# Fitting a minibinder to a Sphingopyxis DUF4440 protein

How does a small protein grip a surface where charged side chains, which favor water, sit among nonpolar ones, which favor burial? That is the problem posed by our target, a DUF4440 domain-containing protein from unclassified Sphingopyxis.

Target sequence: MPIDPVRLALSFIAALLTAGPALAAPAPSSPEAALEAYVDGLRTGRVERLQALFLPDGQFCTLAEGGAAAPVDCKRFAEVLGDWAARPDPAATGRVLDRRDATPSMSAVTYELHFGGDRYVDQLLLYRTDAGWRVVAKTTAVTAAR

Starting binder, 63 residues: DDDIEIEIQIHIDGNEIIIIIAIHHDGKTYYLIFEFDVDDNGNITLTYADAREVDDKKPPRPI

Every structure and outcome here is a model's prediction, untested by experiment. Each candidate is made from, and compared with, the best design so far, called the parent sequence. Substituted residues are always the binder's, and the partners they contact are the target's.

## p.Ile20Asn + p.Glu53Pro

Q: Ile20, on strand 2, rests against Pro88 and Pro90; Glu53, on strand 4, pairs with Arg7. Keep these substitutions, cut them, or indifferent?

A: Cut; predicted binding worsens sharply, and no reliable pose emerges. Asparagine may suit the proline rings poorly, or the new proline may disrupt its strand.

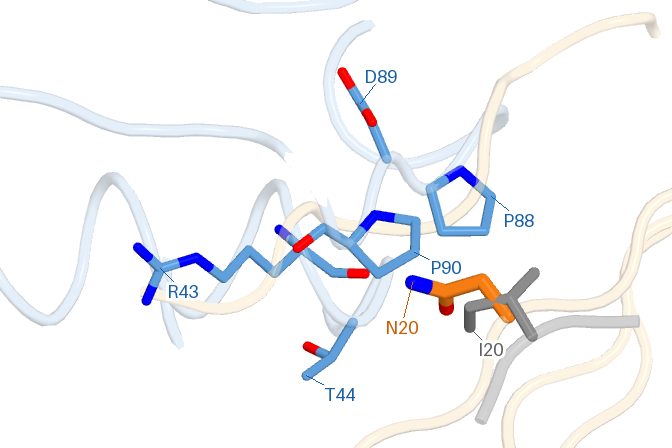
p.Ile20Asn on the parent's pose near Pro88 and Pro90, with the old side chain gray, the new one orange and target residues blue. Only one of the repeated predictions is pictured each time, with dashes for its possible hydrogen bonds; some don't hold up in repeat predictions, and the text doesn't count them.

## p.Arg52Leu

Q: Arg52, on strand 4, hydrogen-bonds to the backbone of Gly45 and Ala85. How does this candidate compare?

A: It is predicted to bind far more weakly, with no dependable placement. Leucine's side chain cannot donate hydrogen bonds, which probably removes an anchor.

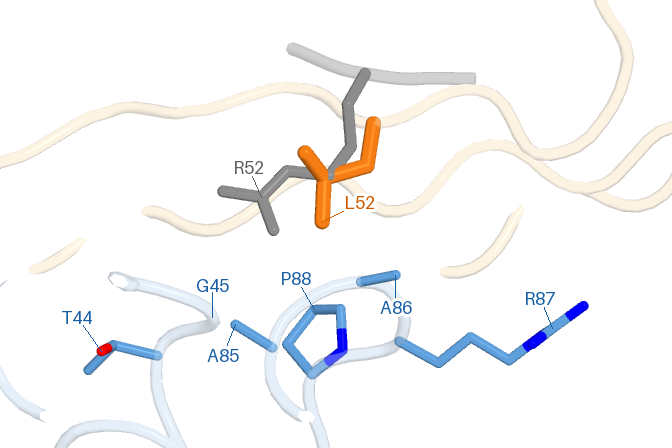
p.Arg52Leu on the parent's pose near Gly45 and Ala85.

## p.Tyr30Ser + p.Arg52Ile + p.Arg61Gln

Q: Tyr30, on strand 3, touches Val6, Arg7 and Leu10. Arg52 holds the target's backbone, and Arg61, in the tail, pairs with Asp83. Is this an upgrade?

A: No, a large predicted downgrade, and the pose is uncertain. Position 52 again loses its donors, though the other substitutions may share the blame.

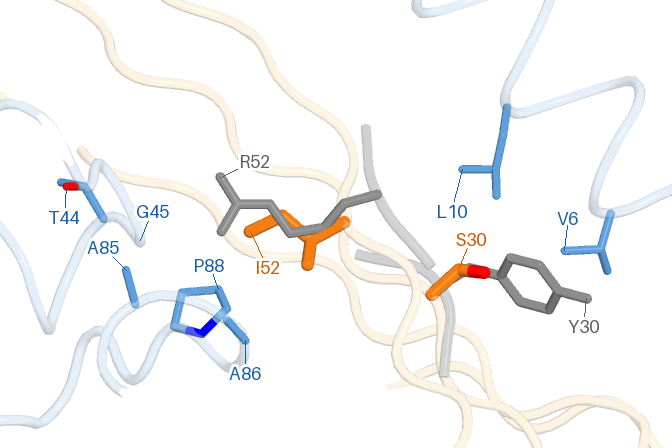
p.Arg52Ile and p.Tyr30Ser on the parent's pose near Val6, Leu10, Gly45 and Ala85.

## p.Glu35Val

Q: Glu35, on strand 3, forms salt bridges with Arg46 and Arg49. Is valine a help, a hindrance, or neither?

A: A large predicted help, and this becomes the parent sequence. Val35 sits against Thr44, while binder Ile18 gains Pro90. Valine favors strands and is cheaper to bury than a carboxylate, which plausibly outweighs the lost salt bridges.

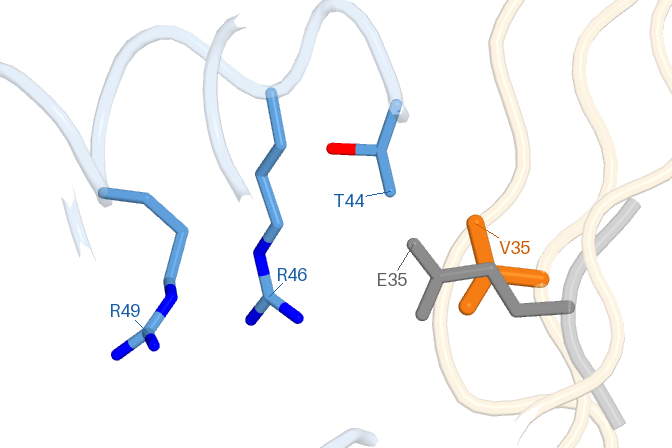
p.Glu35Val beside Thr44, Arg46 and Arg49.

## p.Arg52His + p.Pro60Ile + p.Ile63Pro

Q: Arg52 bonds to Gly45 and Ala85, and Pro60 grazes Arg87. Terminal Ile63 nestles among Leu42, Trp84, Phe115 and Tyr120. Is this candidate at least as good as its parent?

A: Yes, a predicted match, so the parent stays. His52 bonds to Ala86's backbone, Ile60 meets Asp83 and Arg87, and Pro63 contacts Trp84, Leu113, Phe115 and Tyr120. Gains and losses may cancel.

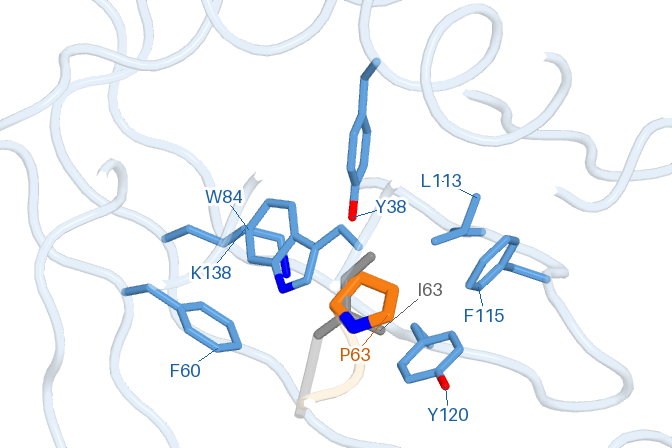
p.Ile63Pro among Trp84, Leu113, Phe115 and Tyr120.

## p.Phe34Met

Q: Phe34, on strand 3, has no lasting target contact in this parent. True or false: methionine would outperform it?

A: False, they are predicted to tie, and Phe34 stays. Met34 only brushes Leu17, suggesting a peripheral position.

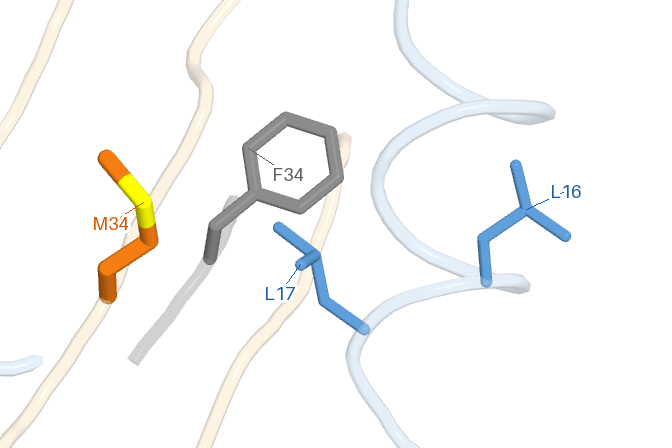
p.Phe34Met near Leu16 and Leu17.

## p.Glu16His + p.Asp56Glu + p.Lys58Arg

Q: Glu16, on strand 2, lies near the like-charged Asp40. In the tail, Asp56 has no steady partner, while Lys58 pairs with Asp83 and bonds through its backbone to Arg87. Keep, cut, or indifferent?

A: Cut; predicted binding is far worse, with no trustworthy pose. Both tail substitutions preserve charge, and the contacts offer no clear explanation.

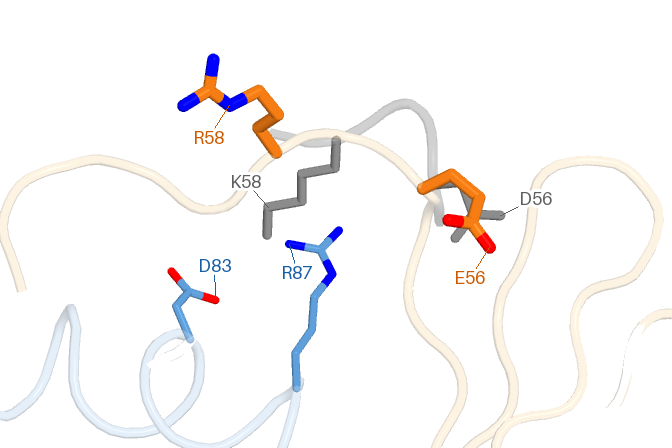
p.Lys58Arg and p.Asp56Glu on the parent's pose near Asp83 and Arg87.

## p.Ile18Thr + p.Lys58Tyr + p.Pro60Ser

Q: Ile18, on strand 2, spans Arg43, Thr44 and Pro90. Lys58 pairs with Asp83, and Pro60 skims Arg87. How does this candidate bind?

A: Far more weakly, by prediction. Thr18 retains only Thr44, and both Tyr58 and binder Arg61 lack the former salt bridges to Asp83. Thinner packing and a looser tail may both matter.

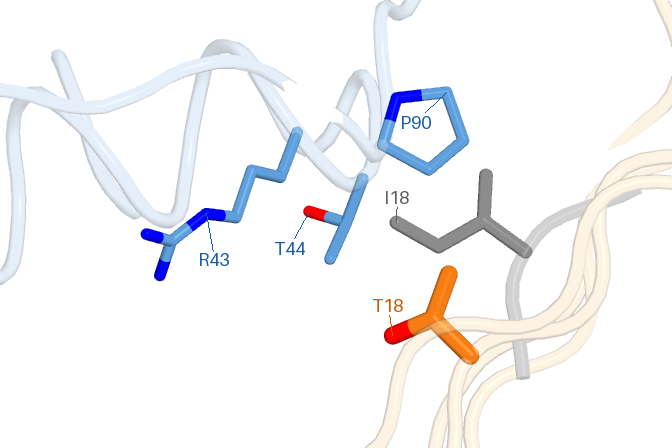
p.Ile18Thr beside Arg43, Thr44 and Pro90.

## p.Glu16Ala + p.Tyr48Met

Q: Glu16 sits near Asp40, and Tyr48, on strand 4, leans on Arg46. Is this an upgrade?

A: No, a steep predicted downgrade without a settled pose. Aromatic rings pack well against arginine, so losing tyrosine is a plausible cause, though not an isolated one.

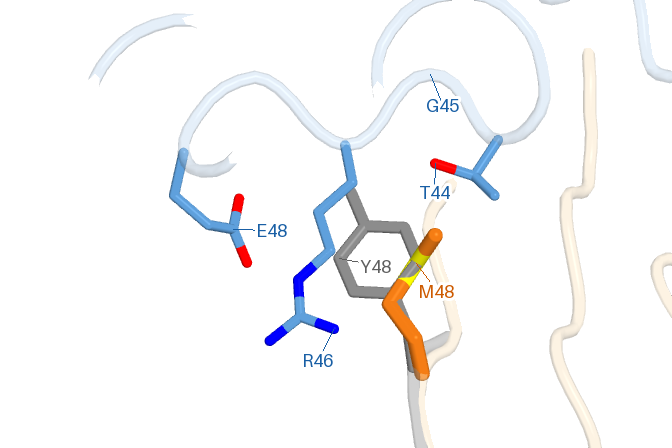
p.Tyr48Met on the parent's pose near Arg46.

## p.Asp13Val + p.Pro60Ile + p.Ile63Pro

Q: Asp13, on strand 1, forms a salt bridge with Arg43. Pro60 grazes Arg87, and Ile63 occupies the aromatic pocket around Trp84. Help, hindrance, or neither?

A: A predicted help, giving a new parent sequence. Val13 lies against Arg43, Ile60 against Asp83, and Pro63 among Trp84, Leu113, Phe115 and Tyr120. The same tail substitutions tie when combined with His52, so Val13 may help, His52 may hurt, or both.

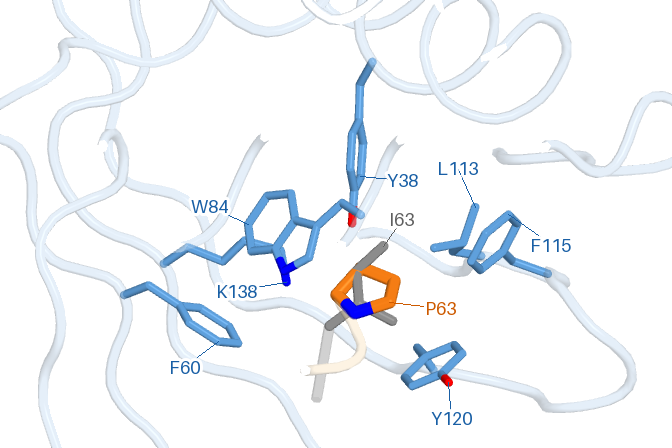
p.Ile63Pro with Trp84, Leu113, Phe115 and Tyr120.

## p.His11Leu + p.Arg61Lys

Q: His11, on strand 1, covers Pro90 and Ala91. Arg61 touches Val80, pairs with Asp83 and bonds to Glu79's backbone. Does this candidate at least equal its parent?

A: No, it is predicted to fall far short. Leu11 loses Ala91; Lys61 keeps the salt bridge but loses Glu79 and Val80. Binder Val13 and Ile18 also leave Arg43, so preserving charge seems insufficient.

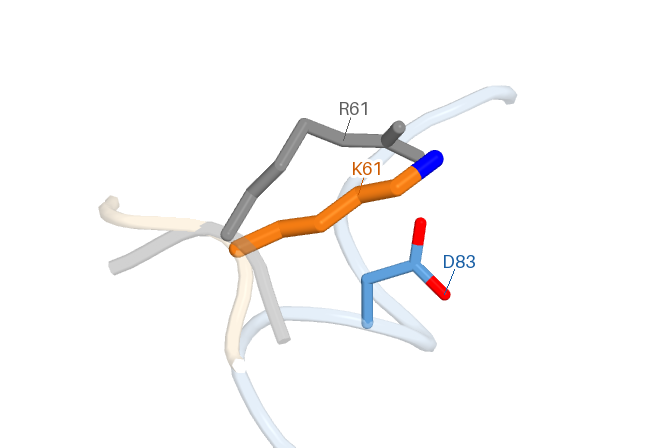
p.Arg61Lys beside Asp83, with the old binder laid onto the new pose.

## p.His11Tyr + p.Glu16Ile + p.Arg52His

Q: His11 covers Pro90 and Ala91, Glu16 now pairs with Arg46, and Arg52 bonds to Gly45 and Ala85. True or false: this candidate would outperform its parent?

A: False, it is expected to underperform. Tyr11 keeps the same partners, Ile16 has no steady one, and His52 bonds to Ala86 instead. Histidine's shorter reach may contribute.

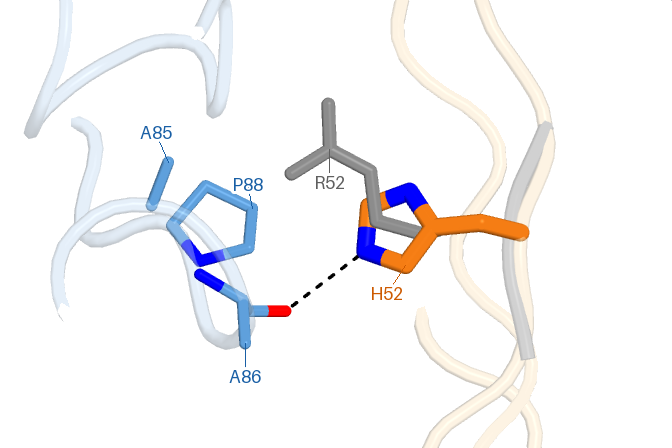
p.Arg52His near Ala85 and Ala86, with the old binder laid onto the new pose.

## p.Glu16Asn + p.Ile20Val

Q: Glu16 lies near Asp40 while pairing with Arg46, and Ile20 rests on Pro88 and Pro90. Keep, cut, or indifferent?

A: Keep; predicted binding improves, and this is the new parent sequence. Asn16 has no stable partner, while Val20 retains both prolines. Valine may fit more comfortably. Relieved repulsion is possible too, but the other candidates lacking Glu16, each with further substitutions, all fare worse.

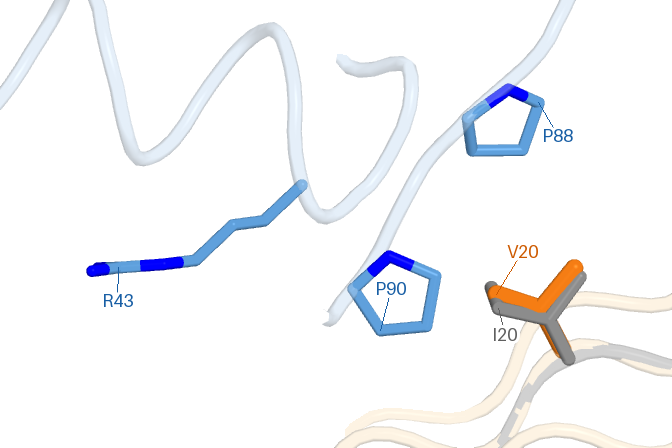
p.Ile20Val near Pro88 and Pro90, with the old binder laid onto the new pose.

## p.Ile33Val + p.Asp50Phe + p.Arg61Val

Q: Ile33, on strand 3, touches Thr44 and Pro88. Asp50, on strand 4, has no steady partner, and Arg61 lies along Val80 and Asp83. How does this candidate compare?

A: It is predicted to bind about as well, and the parent stays. Val33 keeps Thr44, Phe50 finds no lasting contact, and Val61 keeps Asp83. Binder Lys58 regains its salt bridge to Asp83, perhaps compensating for lost packing.

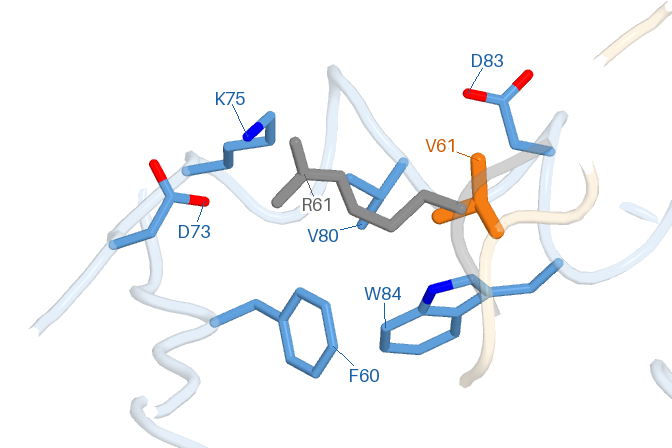
p.Arg61Val near Val80 and Asp83.

## p.Tyr31Gly + p.Asp56Tyr + p.Arg61Tyr

Q: Tyr31, on strand 3, lies against Arg87 and Pro88. Asp56 now pairs with Arg87, and Arg61 contacts Val80 and Asp83. Is this an upgrade?

A: No, a severe predicted downgrade with no credible pose. Both side chains holding Arg87 here are replaced, and glycine may also weaken the strand.

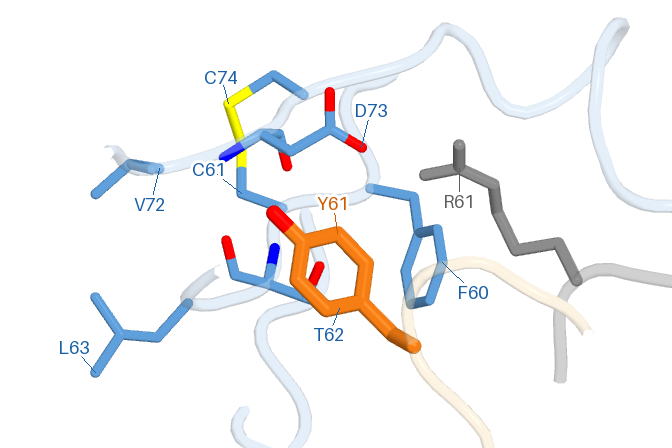
p.Arg61Tyr on the parent's pose near Phe60, Leu63 and Asp73.

## p.Val13Gln + p.Ile33Leu + p.Arg61Met

Q: Val13 touches Arg43, Ile33 spans Thr44 and Pro88, and Arg61 lies along Val80 and Asp83. Help, hindrance, or neither?

A: A large predicted hindrance. Gln13 hydrogen-bonds to Arg43 and Met61 adds Phe60 and Lys75, while Leu33 loses Thr44. That loss might matter, but the contacts do not readily explain so large a drop.

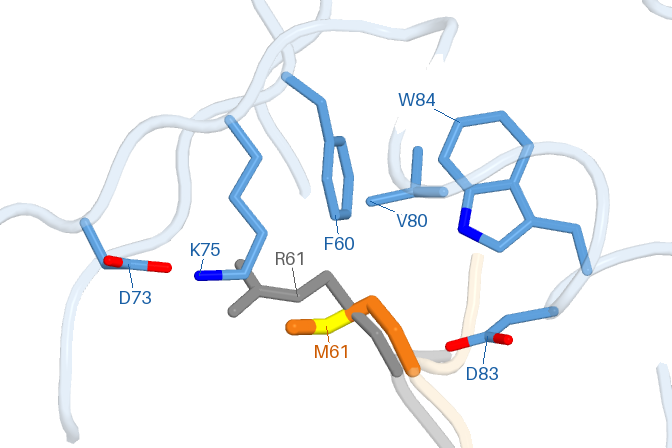
p.Arg61Met among Phe60, Lys75, Val80 and Asp83.

## What this target wants

The best design carries p.Asp13Val + p.Glu16Asn + p.Ile20Val + p.Glu35Val + p.Pro60Ile + p.Ile63Pro. It is predicted to bind far better than the start, with a confidently modelled interface.

Final sequence: DDDIEIEIQIHIVGNNIIIVIAIHHDGKTYYLIFVFDVDDNGNITLTYADAREVDDKKPIRPP

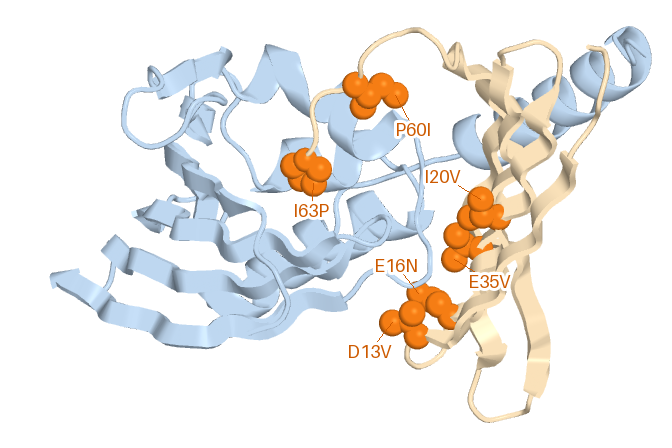
The final complex, with the target pale blue, the binder pale orange and side chains that differ from the start as orange spheres.

The predictions favor branched nonpolar side chains at binder positions 13, 18, 20, 33 and 35, covering the target's Arg43, Thr44, Pro88 and Pro90. Valine at 35 is the only gain traced to a single substitution. They also favor keeping the binder's Arg52, whose donors reach the target's backbone, and, less certainly, the rings of His11, Tyr31 and Tyr48.

In the binder's tail, the favored arrangement puts Asp56 beside the target's Arg87, Ile60 and Arg61 along its Asp83, and a nonpolar residue at 63 in its aromatic pocket. Arg61 appears replaceable in at least one combination.

The predictions disfavor a nonpolar residue at 52 and, in the combinations tried, polar residues at 18 or 20 and glycine at 31. They also caution against answering every target arginine with an acid: both designs that trade such a salt bridge for valine packing are predicted to bind better.